The starting design is a 70-residue minibinder against carbon monoxide dehydrogenase subunit G from Pseudomonadota.

Target sequence: MQLSEDHILPAPRDDVWAALHDPDVLRDCIPGCTELVAEGDDTLHASVTTKIGPVKATFKGTVSFSEERPPESFVLGGEGKGGVAGFAKGQAHIFLDEHPAGTLLRYEVEVKLGGKLAQLGSRLIASTSRKLSAQFFESFAARFQQQDR

Starting design: GEKLPKEELKELVEAAIRLAMSMTEAAARARGRRVSFEYEVEVSGPAEPEEIVERVFRTALATGFALLSQ

This is the structural model for those sequences.
Amino acid sequence: MQLSEDHILPAPRDDVWAALHDPDVLRDCIPGCTELVAEGDDTLHASVTTKIGPVKATFKGTVSFSEERPPESFVLGGEGKGGVAGFAKGQAHIFLDEHPAGTLLRYEVEVKLGGKLAQLGSRLIASTSRKLSAQFFESFAARFQQQDR
Amino acid sequence: GEKLPKEELKELVEAAIRLAMSMTEAAARARGRRVSFEYEVEVSGPAEPEEIVERVFRTALATGFALLSQ
Repeated sequence: MQLSEDHILPAPRDDVWAALHDPDVLRDCIPGCTELVAEGDDTLHASVTTKIGPVKATFKGTVSFSEERPPESFVLGGEGKGGVAGFAKGQAHIFLDEHPAGTLLRYEVEVKLGGKLAQLGSRLIASTSRKLSAQFFESFAARFQQQDR
Repeated sequence: GEKLPKEELKELVEAAIRLAMSMTEAAARARGRRVSFEYEVEVSGPAEPEEIVERVFRTALATGFALLSQ
């Protein structure tokens, strides 16, 4: 399954890139984020809790610098054959290109799904991509208009 | 949609989280970064899965993007 979305941001590519690296911008763009904190010189932690009906999910993540080469692909899925959710394998790429009206941001998602996740797969990814992109770019556009001042 | 029992709903939600994590890890490696995630999912009853799975997946993916922007 392949999905792609693109957006034109009214700002130069370097400014879009800098905004993508600004934690204040991203914190404002992420619904449900309860904590996004830099620790030390090169480590960032995030803690997010979301509740939807009978489901409560908590995410904690860290990022650090790596000397490893860029990845090509990897497999994510359930272990063994008894899992109802099945498996998922995917990769995503983000591109920034110049555009007469500013910057063209594209992302492309390739996934392979099995089990019950496959029943939701194309709608899940497409709907999520559209909603996330809309929220993200509305926040971006507002900040770039301020930066023109 | 049809309601899923809480065991199946939990498995499906966890699979959606793992998918978002795998996409974030691929993007991190492309940028010379390493990311790690932990998650916990509690399900208190049955529900229709579509909106729940979508929102959890979106939240997990947005969390990954925020981490990678640093």

The binder's single strand, with the loops flanking it, pairs through backbone hydrogen bonds along target residues Pro54 to Ser66. Its first helix sets Leu9 and Val13 against target Val55, and Ile17 against target Phe59. Its second helix lies between the target's sheet and the target helix bearing Leu124, Thr128 and Lys131.

All structures and outcomes are computed rather than measured, with each effect drawn from a comparison of predicted interfaces. Every variant makes one or more swaps in the best binder so far, called the template, and is judged against it.

## Variant 1: Glu54→Ser/Arg58→Met/Ala60→Pro/Ala62→Phe

In the second helix, Glu54 forms a salt bridge with target Lys131, Arg58 grazes target Leu132, and Ala60 and Ala62 rest on target Phe59 and Ile30, respectively. It would seem that these swaps leave predicted affinity higher, and the variant becomes the template. Ser54 meets target Thr128, Met58 lies on target Ser129 and Leu132, Pro60 keeps target Phe59, and Phe62 reaches target Ser133 and Phe136. Fuller nonpolar packing along the target helix is a plausible cause, though no swap is isolated.

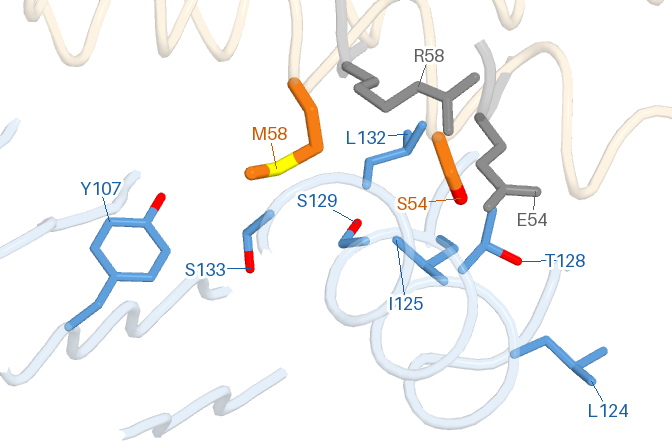
Glu54→Ser and Arg58→Met, with old side chains gray, new ones orange, and target residues including Thr128, Ser129 and Leu132 blue. The close-ups each come from a single predicted structure, whose polar contacts are dashed; the text counts only contacts that most of the models share.

## Variant 2: Ala26→Arg

Ala26, in the first helix, only brushes target Gly77 and Gly78. The swap probably makes no difference to predicted binding, and the template stands. Arg26 covers both glycines and forms a salt bridge with target Glu79, a gain perhaps offset by the cost of ordering a long, well-hydrated side chain.

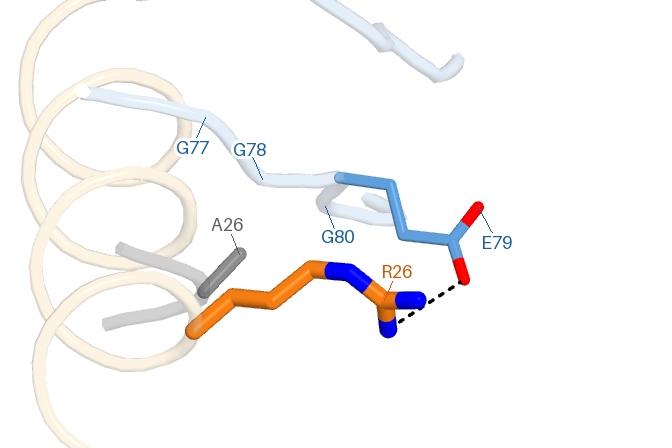
Ala26→Arg beside target Gly77, Gly78 and Glu79.

## Variant 3: Leu9→Pro/Arg18→Glu/Met21→Leu/Ser69→Ala

In the first helix, Leu9 touches target Val55, Arg18 skims target Gly83 and Met21 rests on target Phe59. Ser69, ending the second helix, hydrogen-bonds to target Leu20 and His21. The set appears to impair modelled binding severely and is dropped. No reliable placement emerges, so new contacts cannot be read. Proline may disrupt the first helix, but any of the four swaps could contribute.

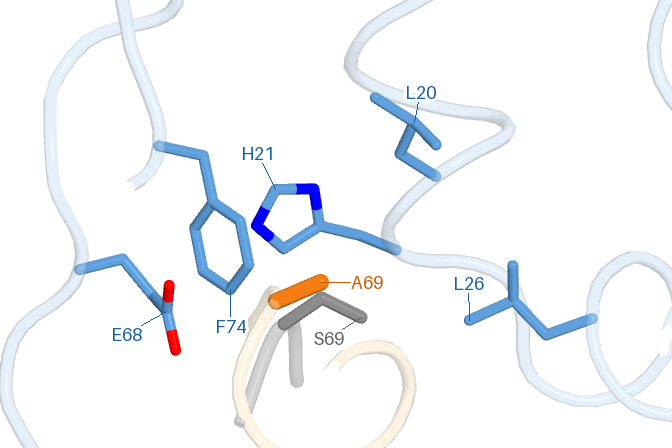
Ser69→Ala near target Leu20 and His21, with the variant laid onto the template's pose.

## Variant 4: Val41→Met

Val41, on the strand, makes marginal contact with target Lys56 and Ala57. It would seem that the swap leaves computed affinity where it was, and it is not kept. Met41 settles against target Ala57, probably too small a surface to add much.

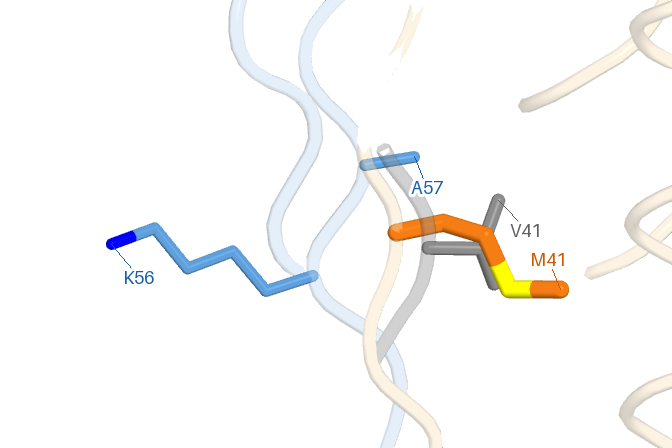
Val41→Met beside target Lys56 and Ala57.

## Variant 5: Val13→Arg/Ala26→Gln

Val13 sits against target Val55, while Ala26, further along the first helix, lies by target Gly78. The pair probably impairs predicted binding greatly and is discarded. The binder has no dependable docked position. Since position 26 tolerates arginine, suspicion falls on Arg13, which would bring a bulky charge into a nonpolar cluster.

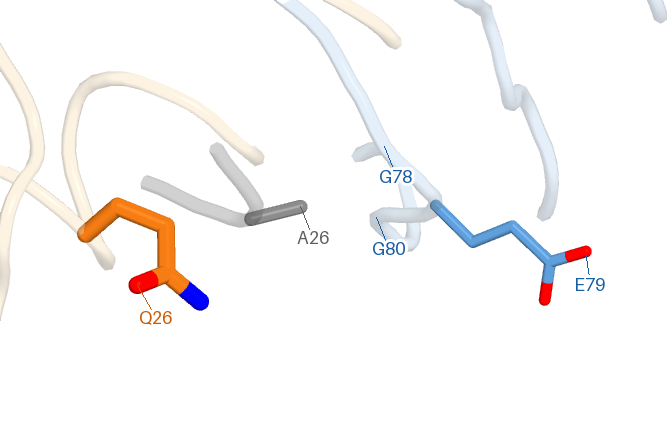
Ala26→Gln near target Gly78, Glu79 and Gly80, with the variant superimposed on the template's pose.

## Variant 6: Arg33→Leu/Glu40→Ala

Loop residue Arg33 lies across target Val63 to Ser66, and strand residue Glu40 pairs with the backbone of target Thr58. The swaps appear to have no effect on modelled binding, so the template is unchanged. Leu33 retains target Val63 and Phe65, and Ala40 keeps the main-chain bond, which likely explains the tolerance.

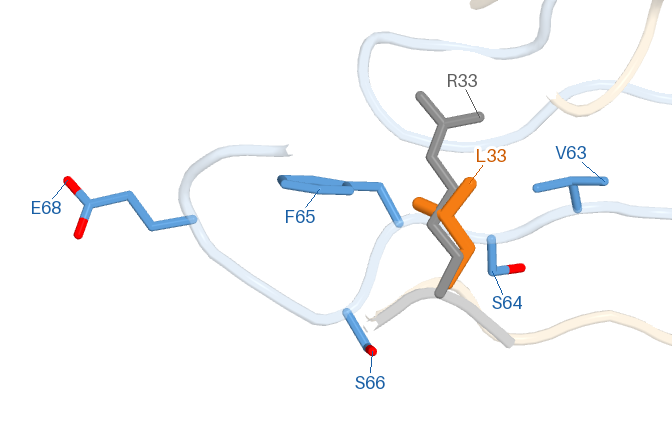
Arg33→Leu beside target Val63, Ser64, Phe65 and Ser66.

## Variant 7: Leu19→Tyr/Arg55→Gln

Leu19, in the first helix, contacts target Ala88, Lys89 and Val111. Arg55, in the second, contacts target Thr50, Ile52 and Leu132. It would seem that the pair leaves expected affinity higher, and both swaps enter the template. Tyr19 moves onto target Leu117, while Gln55 hydrogen-bonds to target Thr50 and stays against target Ile52. Either the ring's packing or the new polar bond could account for the gain.

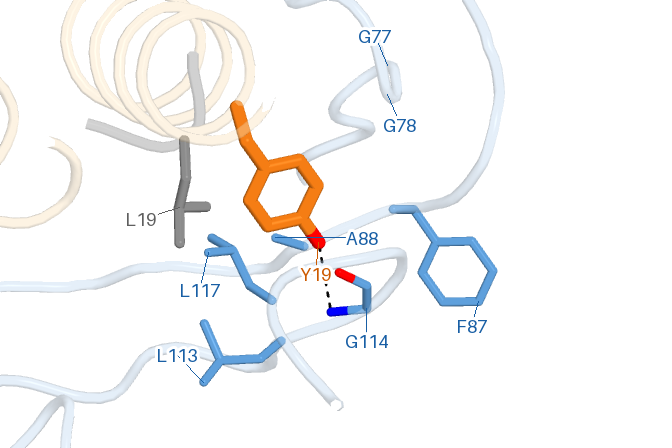
Leu19→Tyr among target Ala88, Leu113, Gly114 and Leu117.

## Variant 8: Ile17→Ala/Val43→Lys

Ile17, in the first helix, leans on target Phe59, and Val43, on the strand, on target Val55. These swaps probably weaken computed binding sharply and are not retained. The model cannot place this binder with confidence. Shrinking one nonpolar side chain and charging another plausibly undermines packing on the target's sheet.

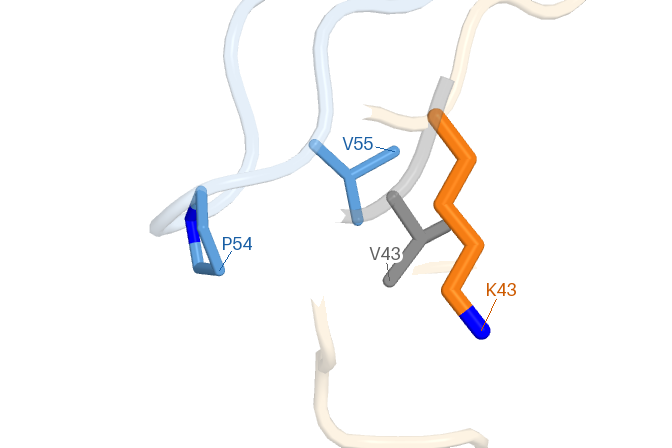
Val43→Lys near target Pro54 and Val55, with the variant laid onto the template's pose.

## Variant 9: Phe62→Ala/Gln70→Ser

Phe62 nestles among target Pro31, Leu132, Ser133 and Phe136. The terminal Gln70 bonds to the backbone of target Leu20 and touches target His21 and Leu26. The pair appears to impair predicted binding, and the template stays. Ala62 has no lasting target contact and Ser70 only grazes target His21, so either loss could be responsible.

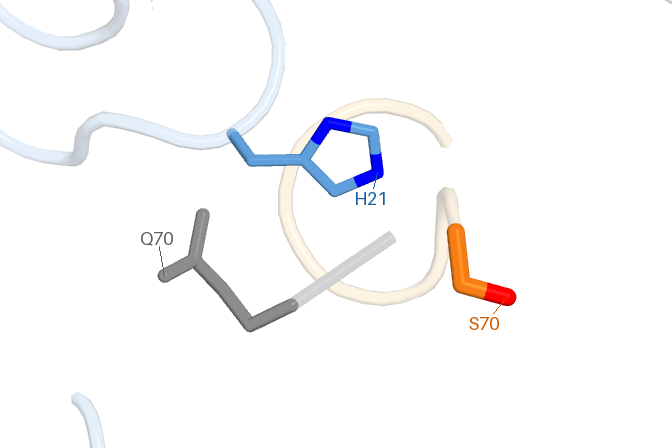
Gln70→Ser near target His21, with the old binder laid onto the new pose.

## Variant 10: Gln55→Arg

This swap restores the original residue where Gln55 bonds to target Thr50 and touches target Ile52. It would seem to leave predicted affinity where it was, and Gln55 remains. Arg55 touches both partners without the hydrogen bond. That bond thus looks dispensable, pointing to Tyr19 as the main source of the gain in variant 7.

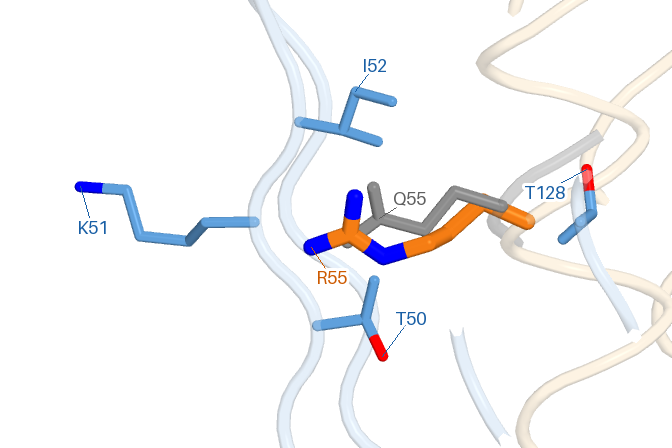
Gln55→Arg beside target Thr50 and Ile52.

## Variant 11: Leu68→Val

Leu68, late in the second helix, scarcely reaches target Val63. The swap probably improves modelled binding and is carried forward. Val68 has no persistent target contact. Elsewhere, binder Met21 and Phe37 replace Ile17 and Thr59 against target Phe59. The binder may settle differently, but the contacts do not explain the gain.

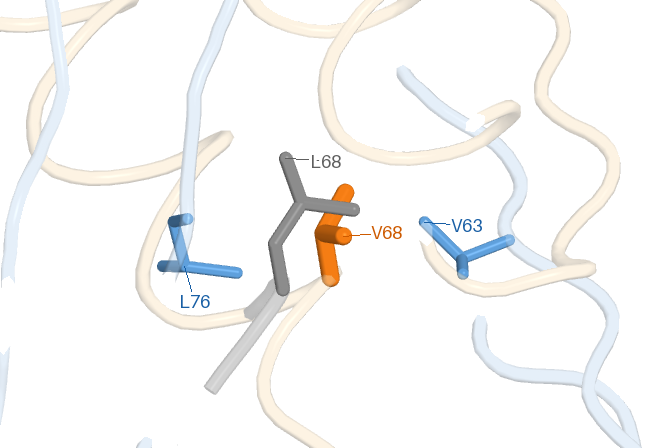
Leu68→Val near target Val63 and Leu76.

## Variant 12: Phe62→Ala

Phe62, here against target Leu132, Ser133 and Phe136, is now changed alone. The swap appears to impair computed binding and is rejected. Ala62 holds none of these contacts, which supports the inference that the ring usefully fills a largely nonpolar site on the target helix.

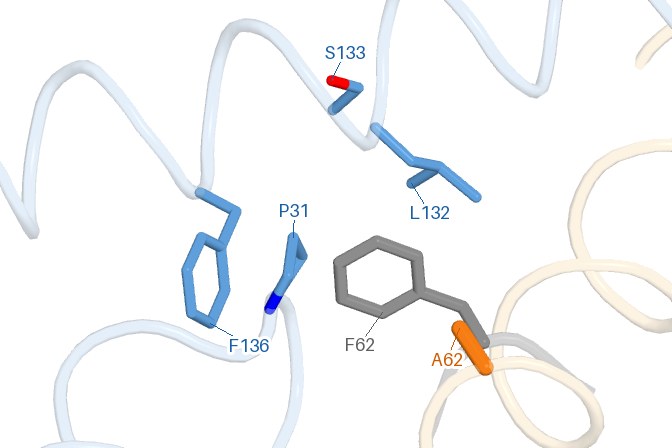
Phe62→Ala among target Pro31, Leu132, Ser133 and Phe136.

## Variant 13: Glu42→Gln

Glu42, on the strand, pairs with the backbone of target Lys56. It would seem that the swap leaves expected affinity unchanged, and the template holds. Gln42 makes the same main-chain bond, suggesting that the charge here matters little.

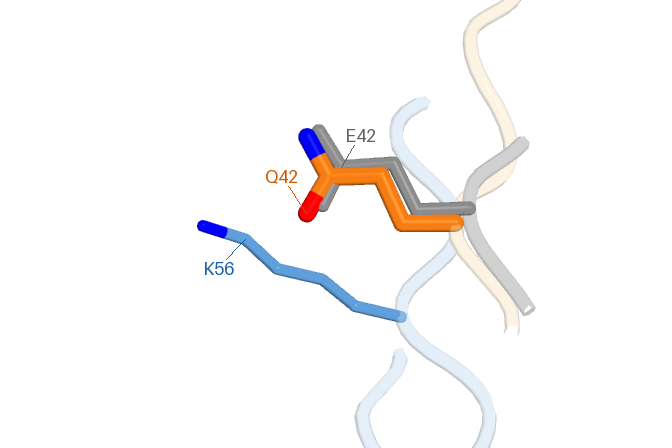
Glu42→Gln beside target Lys56.

## Variant 14: Phe37→Tyr/Ser54→Glu

Strand residue Phe37 covers target Phe59 and Gly61, while Ser54 touches target Leu124 and hydrogen-bonds to target Thr128. The pair probably impairs predicted binding heavily and is dropped. Tyr37 keeps only target Phe59, and Glu54 touches target Thr128 with neither that bond nor the salt bridge it makes in the starting design. A hydroxyl in nonpolar surroundings, a larger charged residue at position 54, or both may be at fault.

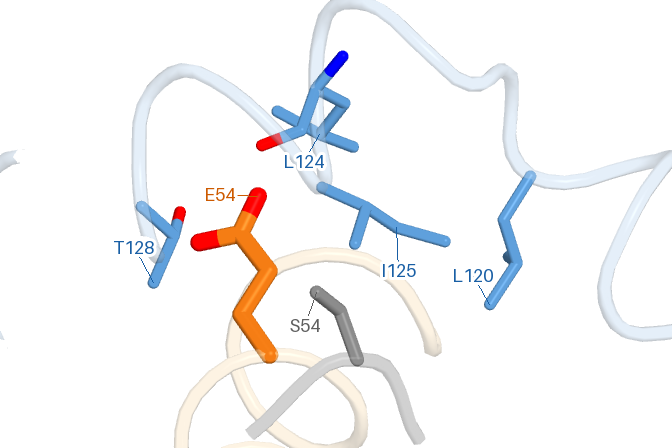
Ser54→Glu beside target Leu124, Ile125 and Thr128.

## Variant 15: Arg34→Glu

Arg34 opens the strand, paired with the backbone of target Ser64. Reversing its charge appears to have no effect on modelled binding, and the swap is not adopted. Glu34 preserves the pairing, so this position likely acts through its main chain.

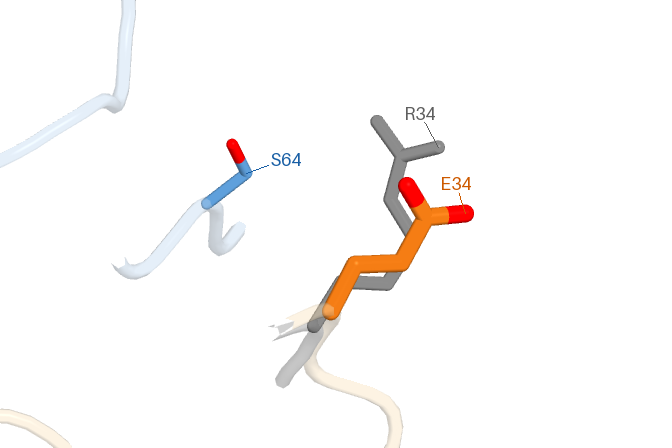
Arg34→Glu beside target Ser64.

## Variant 16: Met21→Phe/Gln55→Glu

Met21 rests on target Phe59, and Gln55 on target Thr50 and Ile52. It would seem that the pair leaves computed affinity higher, and it joins the template. Phe21 meets target Phe59, while Glu55 keeps target Ile52, hydrogen-bonds to target Thr50 and forms a salt bridge with target Lys131. Aromatic packing and charge pairing may both help, but their shares are unresolved.

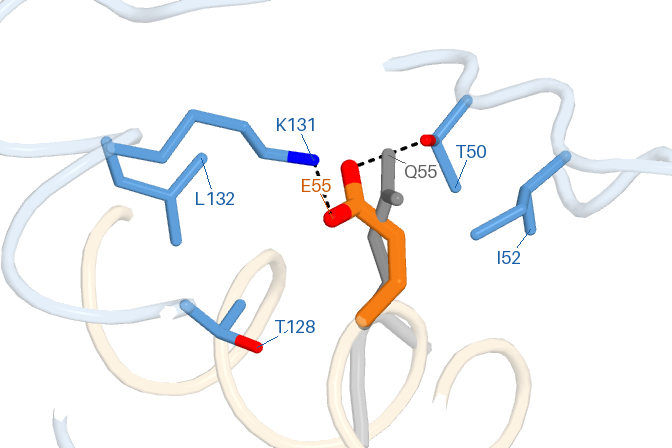
Gln55→Glu among target Thr50, Ile52 and Lys131.

## Variant 17: Ser36→Arg/Tyr39→Phe

On the strand, Ser36 pairs with the backbone of target Thr62, and Tyr39 lightly touches target Thr58 and Phe59. The swaps probably impair predicted binding, and the template is retained. Arg36 keeps the pairing and Phe39 lies against target Phe59, so the contacts offer no clear reason for the decline.

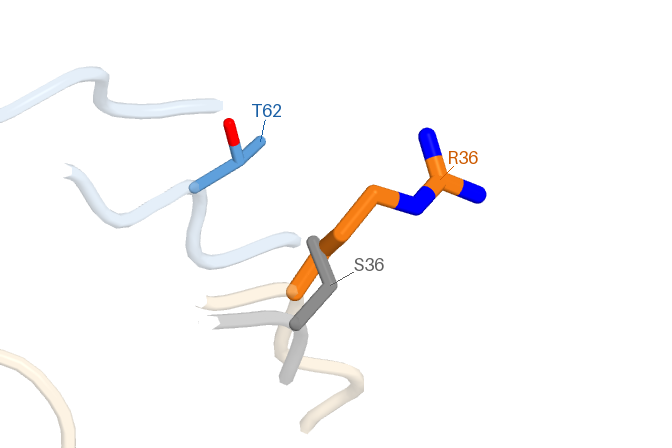
Ser36→Arg beside target Thr62.

## Variant 18: Phe21→Tyr/Phe62→Asp

Phe21 contacts target Phe59, and Phe62 contacts target Pro31, Leu132, Ser133 and Phe136. The pair appears to impair modelled binding severely and is discarded. Tyr21 stays on target Phe59, but Asp62 loses all four partners and merely brushes target Ile30. A short, charged side chain probably suits this site poorly, in line with the alanine result, though the Tyr21 hydroxyl may add to the cost.

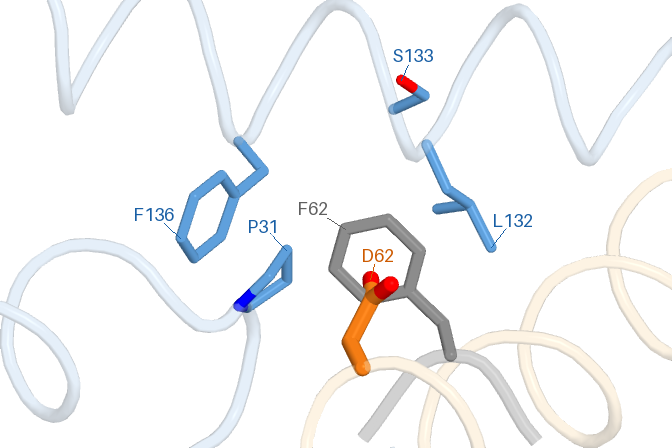
Phe62→Asp among target Pro31, Leu132, Ser133 and Phe136.

## The resulting design and what the target favors

The best design is variant 16, which combines the swaps of variants 1, 7, 11 and 16. Its predicted binding is far better than that of the starting design, and its interface is modelled with confidence.

Final design: GEKLPKEELKELVEAAIRYAFSMTEAAARARGRRVSFEYEVEVSGPAEPEEIVSEVFMTPLFTGFALVSQ

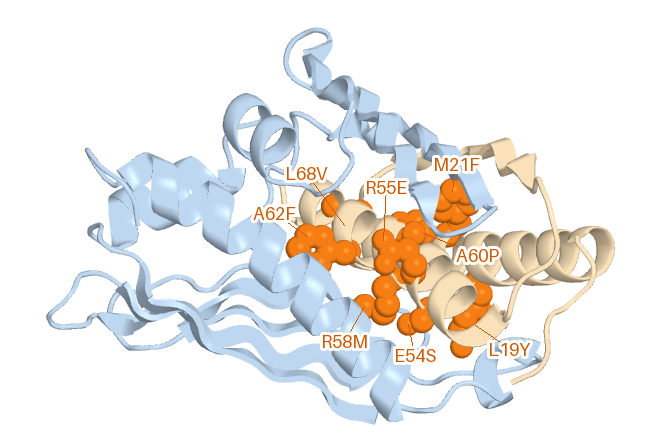
The final complex, with the target pale blue, the binder pale orange and side chains that differ from the start as orange spheres.

The predictions favor a binder that pairs a strand with the target's sheet and packs nonpolar side chains beside it. The clearest preference is for phenylalanine at binder position 62, against target Leu132 and Phe136. Tyrosine at 19 has indirect support, and in the final design it lies on target Leu113 and Leu117 and bonds to the backbone of target Lys112 and Gly114. Binder Ser54, Met58 and Pro60 are favored only as part of a group, as are Phe21 on target Phe59 and Glu55 between target Thr50 and Lys131. Valine is preferred to leucine at binder position 68, for reasons that remain unclear.

The predictions also favor keeping binder Leu9, Val13 and Val43 around target Val55, Ile17 on target Phe59, and Phe37 over target Gly61. Variants that put proline, charge, a hydroxyl or a smaller residue at these positions fare much worse, although each carries other swaps too. A small or acidic residue at 62 is likewise disfavored, as is Ser36→Arg/Tyr39→Phe. Binder positions 33, 34, 40, 41 and 42 tolerate the swaps tried, and an added salt bridge from position 26 brings no predicted benefit.